The surface of the cadmium resistance regulator CadC from Alkalihalophilus pseudofirmus that this antibody Fv covers combines a helix face with two strands and the turn between them. It offers aromatic side chains beside a charged stretch of lysine and glutamate.

Target sequence: MNKKDTCEIFCYDEEKVNRIQGDLKTIDIVSVAQMLKAIADENRAKITYALCQDEELCVCDIANIIGITVANASHHLRTLHKQGIVRYRKEGKLAFYSLDDEHIRQIMMIVLEHKKEVNVNV

Starting antibody: VH: QVQLVQSGAEVKKPGASVKVSCKASGYTLTNTFMNWMRQAPGQGLEWMGWIFTLLDDAKYADKFQGRVTFTLDTSISTAYMELSRLRSDDTAVYYCARYDLEGSGAIAYWGQGTLVTVSS VL: DVVMTQSPLSLPVTLGQPASISCRSSQSLLSSRGITYLHWYLQKPGQSPQLLIYKVSNRASGVPDRFSGSGSGTDFTLKISRVEAEDVGVYYCMQDLGAVLTFGQGTKLEIK

Predicted complex (target, then binder):
């Protein structure tokens, strides 16, 4: 049975293409993209960075650190929480925010290190 | 002053659902844990859970997990508690309650209570 | 879950006499931030509960100074130095240290 080729030439390495296509079907790449989009916002990147520097912060401290309103910080924290980037610990009336796990911190540190290499070479 | 005004008494049959509203006067529903409690006739207070208004995230007591849902409508400063698959032992007064954020830091503002009667 | 145990469950008292209510928690209510999350509520007949004492020993606004709270860790006490008729009702201890809140069983205070 002949496969219909959607380009005028055959795939350069069909075995490699088929293998990687199969891998993409098993990995939830869309969810990964949504998580990265959540961090990519300037304010959300600042919040994520601030949480890398301290174990726990309340929303008022977060707002003061990055220079935004509590309402604005709250909106960003909701987005970060939905994407599994931050978690919170309730103590009485307060919530204390932290990174959801060490992998988030590692991602942030790797990006910062890569950025340092780019900036130094300019 | 903070006031929590709840919806009126309800009479329900077993197997039905009830949705109790709790409207906050003079404040928006932000940055607090809105709690729900109940009290069966002649019994003590029982915590049902809370909704964290900042994140729209809820915690339910194990006894109610799977039967209760907390929701918010921040545009009208109102929290809701919906209890499904009602049984006669769900007959109780249901309260909403919230923290005094700027004073004691404890739960200090209670609604007037909503009697839900479940009878065949 | 933190279990809160009150004693006694029924407390008949003569007007003008002192009263004491015990609350014991199954775990320490002291947080790593040095705050103890133990509160007392009074529910008068036909009313919603009202905050009486917060964080062990602090009287809520409008609460008479004949009410005092004490204790630490897992053992707490509410005292009324001279019981008045308006003190009738059910007293609850409550903890909110973490995500799950729990109440004691309640102590019904009545005038003899």
């Amino acid at each position: 049975m002949n496969k219909k080729d959607t380009c005028e030439i055959f795939c350069y390495d069909e075995e490699k293409v088929n293998r990687i296509q199969g891998d993409l079907k098993t990995i939830d790449i869309v969810s990964v993209a949504q998580m990265l989009k959540a961090i990519a916002d300037e304010n959300r990147a600042k919040i994520t960075y601030a949480l890398c520097q301290d174990e726990e912060l309340c929303v008022c401290d977060i707002a003061n650190i990055i220079g935004i309103t509590v309402a604005n910080a709250s909106h960003h924290l909701r987005t970060l929480h939905k994407q599994g980037i931050v978690r919170y610990r309730k103590e009485g009336k307060l919530a204390f925010y932290s990174l959801d796990d060490e992998h988030i911190r590692q991602i942030m540190m790797i990006v910062l290190e890569h950025k340092k290499e780019v900036n130094v070479n300019v | 002053q903070v006031q929590l005004v709840q919806s009126g008494a309800e009479v329900k049959k077993p197997g039905a659902s009830v949705k109790v509203s709790c409207k906050a006067s003079g404040y928006t529903l932000t940055n607090t844990f809105m709690n729900w409690m109940r009290q069966a006739p002649g019994q003590g207070l029982e915590w049902m859970g809370w909704i964290f208004t900042l994140l729209d995230d809820a915690k339910y007591a194990d006894k109610f997990q799977g039967r209760v849902t907390f929701t918010l409508d921040t545009s009208i400063s109102t929290a809701y508690m919906e209890l499904s698959r009602l049984r006669s032992d769900d007959t109780a007064v249901y309260y909403c309650a919230r923290y005094d954020l700027e004073g004691s830091g404890a739960i200090a503002y209670w609604g007037q209570g909503t009697l839900v009667t479940v009878s065949s | 879950d933190v279990v809160m145990t009150q004693s006694p469950l029924s407390l008949p008292v003569t007007l003008g006499q002192p009263a004491s209510i015990s609350c014991r928690s199954s775990q320490s209510l002291l947080s790593s931030r040095g705050i103890t999350y133990l509160h007392w509520y009074l529910q008068k007949p036909g009313q919603s509960p009202q905050l009486l004492i917060y964080k062990v020993s602090n009287r809520a606004s409008g609460v008479p100074d004949r009410f005092s709270g004490s204790g630490s860790g897992t053992d707490f006490t509410l005292k009324i130095s001279r019981v008045e008729a308006e003190d009738v009702g059910v007293y609850y201890c409550m903890q909110d240290l973490g995500a799950v809140l729990t109440f004691g069983q309640g102590t019904k205070l009545e005038i003899k």

Every structure and binding outcome described here is predicted by computation, not measured. Numbering is sequential along each chain. Antibody residues are marked heavy-chain or light-chain, and unmarked residues belong to CadC.

## Round 1

Heavy-chain Asp57 in CDR-H2 lies against His81 and Tyr88 and hydrogen-bonds to the tyrosine. What does D57L do?

Result: Predicted affinity is far lower, and no reliable binding pose emerges. Leucine cannot make the hydrogen bond, which may explain the loss. The starting design remains the current lead.

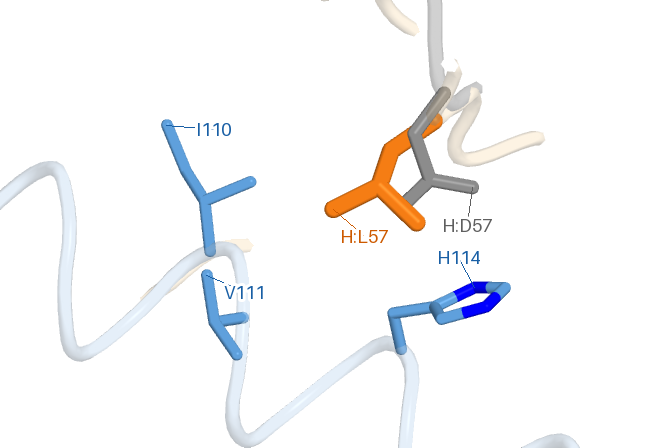
Heavy-chain D57L, with the old side chain gray, the new one orange, and target residues Ile110, Val111 and His114 blue. Dashes in these pictures mark polar contacts in a single prediction; the text goes by what most predictions agree on, which may be fewer bonds.

## Round 2

Heavy-chain Leu55 in CDR-H2 touches Arg78, His81 and Tyr88. How does L55F fare?

Result: The modelled interface improves, and the mutation is kept. Phenylalanine retains those contacts and adds Leu77 and Tyr97, probably because its ring better fills the space between helix and strands. Elsewhere, heavy-chain Asn31 and Asp57 gain hydrogen bonds to Ser74 and His81, respectively, while heavy-chain Trp50 leaves Tyr88.

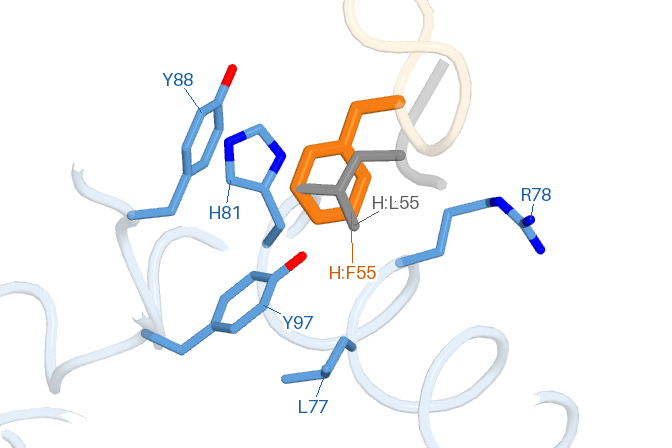
Heavy-chain L55F with Leu77, Arg78, His81, Tyr88 and Tyr97.

## Round 3

Heavy-chain Gly105 in CDR-H3 only grazes Lys93. What follows from G105E?

Result: The mutation is computed to be strongly unfavorable and is dropped. Glutamate could in principle pair with the lysine, but the antibody cannot be placed reliably, so the contacts offer no explanation.

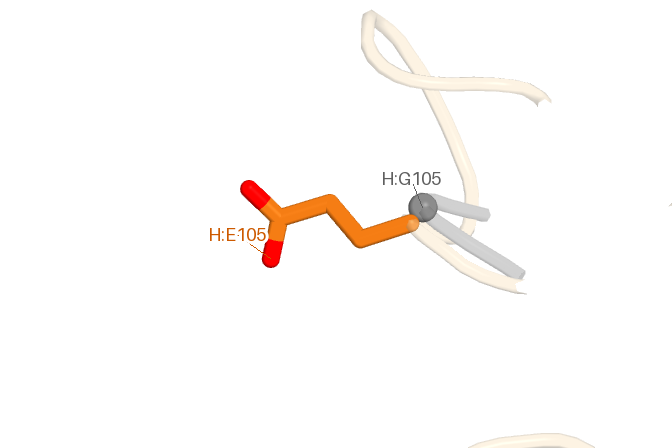
Heavy-chain G105E, with no target residue close enough to draw.

## Round 4

Heavy-chain Leu101 in CDR-H3 rests against Lys93 and hydrogen-bonds to it through the antibody backbone. Heavy-chain Glu102 and Ala106 and light-chain Val56 have no lasting target contact. What happens with heavy-chain L101D, E102S and A106V plus light-chain V56A?

Result: Predicted affinity is about the same, and the current lead stands. Heavy-chain Asp101 keeps the backbone bond but loses the packing, and the other new residues stay clear of CadC. Shifts elsewhere may cancel out: heavy-chain Trp50 regains Tyr88, for example, while heavy-chain Asp57 loses its bond to His81.

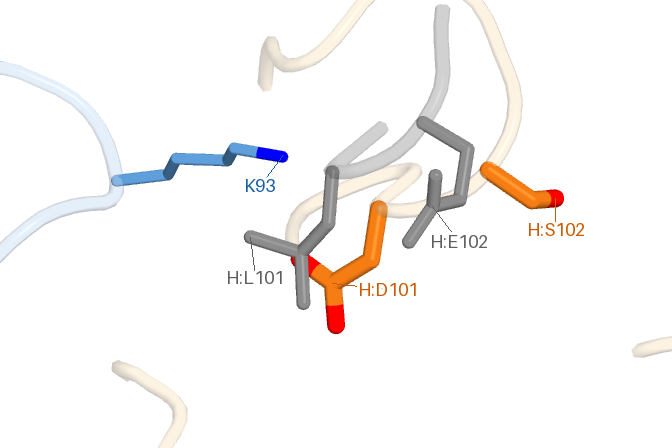
Heavy-chain L101D and E102S with Lys93.

## Round 5

What does heavy-chain L101D do alone, replacing the leucine that lies against Lys93?

Result: It is predicted to impair binding severely, leaves no dependable pose and is discarded. Lost packing is an incomplete explanation, since round 4 tolerates the same loss. The effect seems to depend on the accompanying mutations.

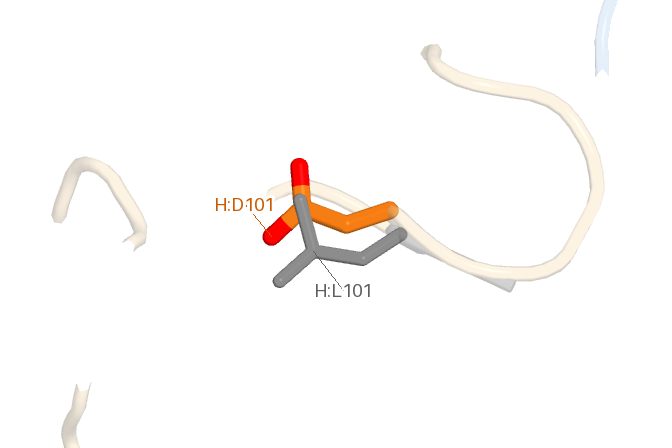
Heavy-chain L101D, with no target residue within drawing range.

## Round 6

In CDR-H1, heavy-chain Thr30 has no stable contact and Asn31 hydrogen-bonds to Ser74. Heavy-chain Gly105 brushes Lys93, and light-chain Leu101 in CDR-L3 brushes Lys90. How do heavy-chain T30E, N31E and G105E fare with light-chain L101D?

Result: Predicted affinity is slightly higher, and this becomes the current lead. Heavy-chain Glu105 forms a salt bridge with Lys93, and light-chain Asp101 forms one with Lys90. Heavy-chain Glu31 touches and hydrogen-bonds to Ser74, while heavy-chain Glu30 stays free. Charge pairing plausibly helps, but no single mutation can take the credit, especially given the outcome of G105E alone.

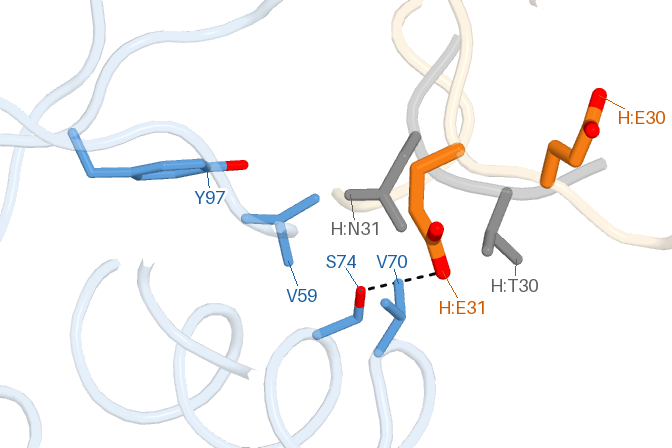
Heavy-chain N31E and T30E with Val59, Val70, Ser74 and Tyr97.

## Round 7

Heavy-chain Leu29 in CDR-H1 makes no sustained contact with CadC. What is the effect of L29S?

Result: The mutation is computed to be slightly favorable and is carried forward. Serine does not engage the target either, so any benefit is presumably indirect, perhaps through the shape of the loop.

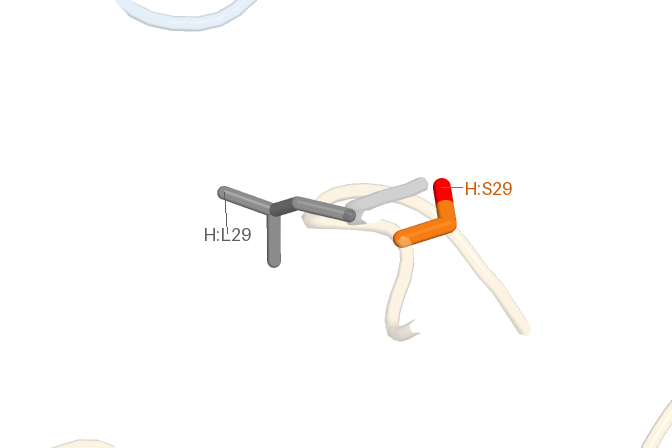
Heavy-chain L29S, with no target residue near enough to show.

## Round 8

Heavy-chain Glu30 now skims Ala71 and Ser74, while heavy-chain Glu31 touches Val59 and Tyr97 and hydrogen-bonds to Ser74 and Tyr97. Light-chain Arg33 forms a salt bridge with Glu91 and lies against Phe96, and light-chain Asp96 bonds backbone to backbone with Gly92. What comes of heavy-chain E30F and E31Y with light-chain R33N and D96T?

Result: The modelled interface deteriorates sharply, with no trustworthy pose, and the set is rejected. Removing the arginine's charge or crowding CDR-H1 with rings could be responsible, but these effects cannot be separated.

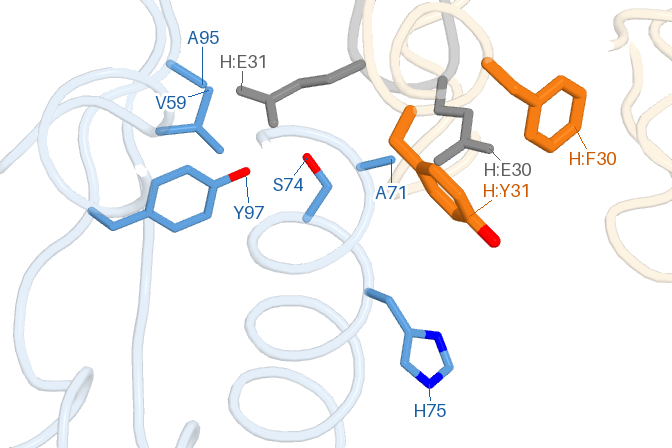
Heavy-chain E31Y and E30F with Val59, Ala71, Ser74, His75, Ala95 and Tyr97.

## Round 9

Heavy-chain Glu102 in CDR-H3 has no regular partner on the target. What does E102S do by itself?

Result: Predicted binding is essentially unchanged, so the current lead stays. Serine also finds no partner, suggesting that this charge matters little.

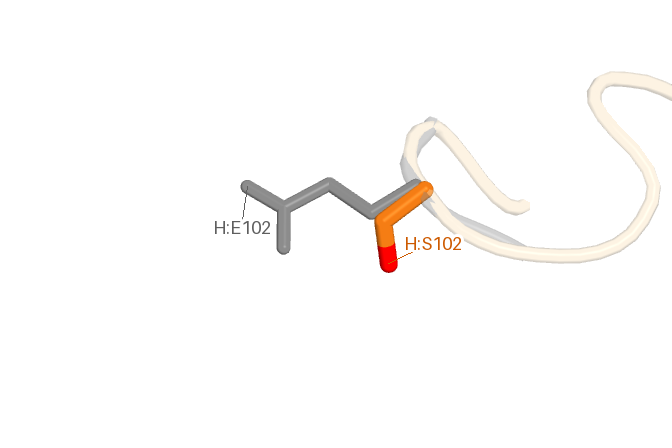
Heavy-chain E102S, with no target residue close enough to draw.

## Round 10

Light-chain Val56 in CDR-L2 has no persistent target contact. How does V56A fare alone?

Result: The mutation is computed to be roughly neutral and is not kept. Alanine likewise stays off the target, and the loss of packing between light-chain Ser31 and Glu91 appears to cost little.

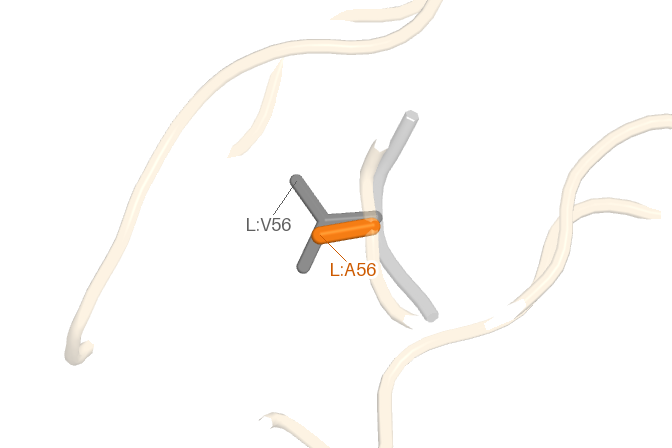
Light-chain V56A, with no target residue within drawing range.

## Round 11

Heavy-chain Leu101 still has its packing and backbone bond with Lys93, heavy-chain Ala58 and Ala108 lack stable contacts, and light-chain Ala99 grazes Lys90. What happens with heavy-chain A58P, L101D and A108S plus light-chain A99S?

Result: The combination is predicted to improve binding and becomes the current lead. Heavy-chain Asp101 keeps only the backbone bond, light-chain Ser99 still grazes Lys90, and the other two stay off the target. Heavy-chain Glu105 even loses its salt bridge. These contacts do not explain the gain, though altered loop conformations might.

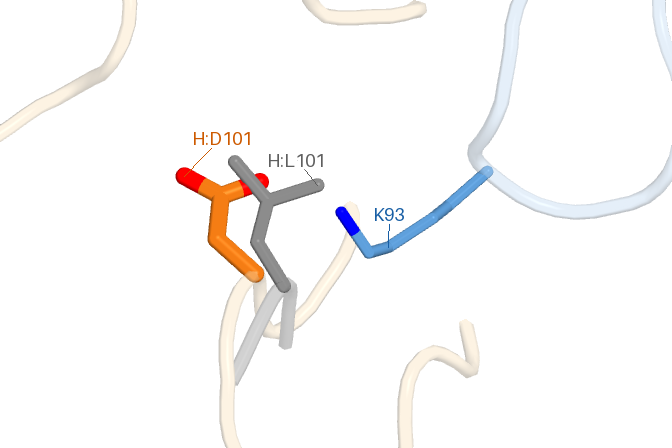
Heavy-chain L101D with Lys93.

## Round 12

Heavy-chain Phe33 touches Tyr88, Lys90 and Lys93. Heavy-chain Tyr99 lies along Lys90, Gly92 and Lys93, hydrogen-bonding to Lys90 and the Gly92 backbone. Heavy-chain Glu105 contacts Lys93, and light-chain Asp96 has its backbone bond to Gly92. What do heavy-chain F33Y, Y99D and E105W do with light-chain D96H?

Result: Predicted affinity is much lower, and the current lead is retained. The pose shifts and the new residues all gather on Lys93, with heavy-chain Asp99 forming a salt bridge. Their predecessors' bonds to Gly92 disappear, and heavy-chain Phe55 loses Arg78. Crowding around one lysine seems a poor trade for that broader grip.

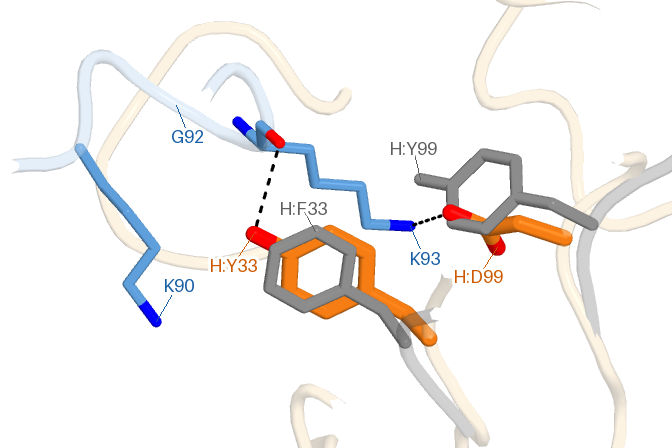
Heavy-chain F33Y and Y99D with Lys90, Gly92 and Lys93.

## Round 13

With heavy-chain Tyr99 in CDR-H3 still spanning Lys90, Gly92 and Lys93, what does Y99E do?

Result: There is little change in predicted affinity, and tyrosine is retained. Glutamate touches only Lys93, and heavy-chain Asp101 loses its backbone bond. New contacts may compensate, including a hydrogen bond from heavy-chain Glu30 to His75 and packing of heavy-chain Phe33 against Ala95.

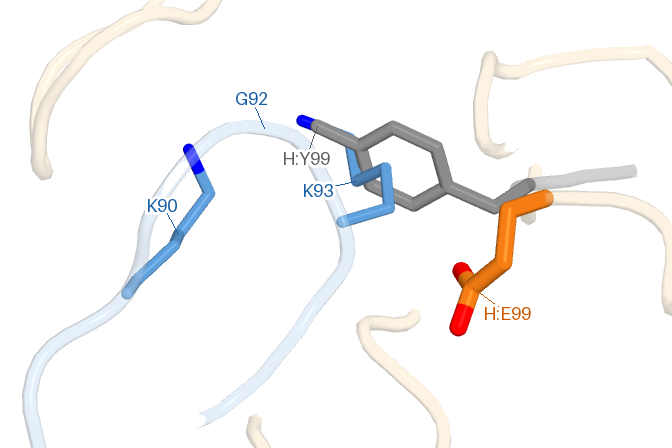
Heavy-chain Y99E with Lys90, Gly92 and Lys93.

## Round 14

Heavy-chain Glu30 has no lasting contact, while heavy-chain Glu31 touches Val59 and hydrogen-bonds to Tyr97. Heavy-chain Glu105 rests on Lys93, and light-chain Ser99 brushes Lys90. How do heavy-chain E30D, E31N and E105G fare with light-chain S99A?

Result: The set is computed to be about neutral and is not adopted. Heavy-chain Asp30 gains a salt bridge with Arg78, and heavy-chain Asn31 bonds to Ser74, while the new glycine and alanine only skim their lysines. Light-chain Arg33 loses its salt bridge with Glu91, so gains and losses may balance.

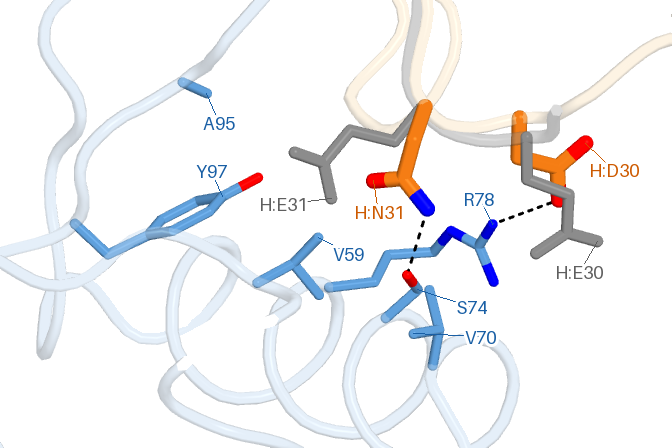
Heavy-chain E31N and E30D with Val59, Val70, Ser74, Arg78, Ala95 and Tyr97.

## What the predictions favor

The best design is the one from round 11, with far higher predicted affinity than the start and a confidently modelled interface. It carries heavy-chain L29S, T30E, N31E, L55F, A58P, L101D, G105E and A108S, and light-chain A99S and L101D.

Final antibody: VH: QVQLVQSGAEVKKPGASVKVSCKASGYTSEETFMNWMRQAPGQGLEWMGWIFTLFDDPKYADKFQGRVTFTLDTSISTAYMELSRLRSDDTAVYYCARYDDEGSEAISYWGQGTLVTVSS VL: DVVMTQSPLSLPVTLGQPASISCRSSQSLLSSRGITYLHWYLQKPGQSPQLLIYKVSNRASGVPDRFSGSGSGTDFTLKISRVEAEDVGVYYCMQDLGSVDTFGQGTKLEIK

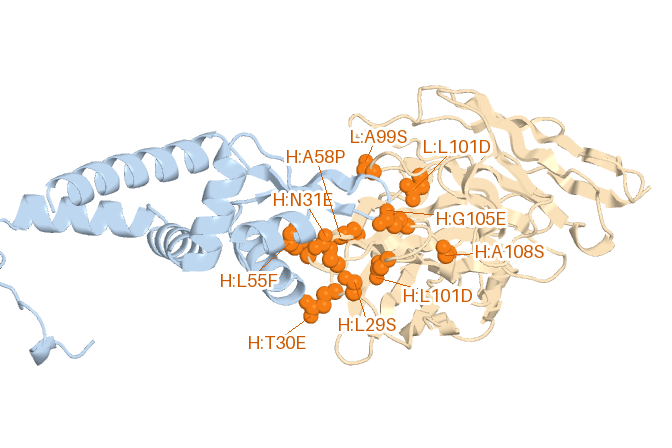
The final complex, with CadC pale blue, the antibody pale orange and side chains that differ from the start as orange spheres.

Over the helix and Tyr88, the predictions favor aromatic residues at heavy-chain 33, 50, 52 and 55, beside a hydrogen-bonding aspartate at heavy-chain 57. Among those rings, only phenylalanine at 55 has an isolated benefit. Heavy-chain Leu54 adds a backbone bond to Arg78, and a polar residue at heavy-chain 31 reaches Ser74 or Tyr97.

Around the turn, they favor complementary polar groups: light-chain Ser31, Arg33 and Tyr37 around Glu91, light-chain Asp101 opposite Lys90, and backbone bonds from light-chain 96 to Gly92 and heavy-chain 101 to Lys93. Heavy-chain 99 accepts tyrosine or glutamate.

They disfavor leucine at heavy-chain 57, as well as combinations that add bulk while replacing several established partners of the turn. Acids near Lys93 call for caution: at heavy-chain 101 and 105, each sharply lowers predicted affinity alone and is accepted only alongside other mutations.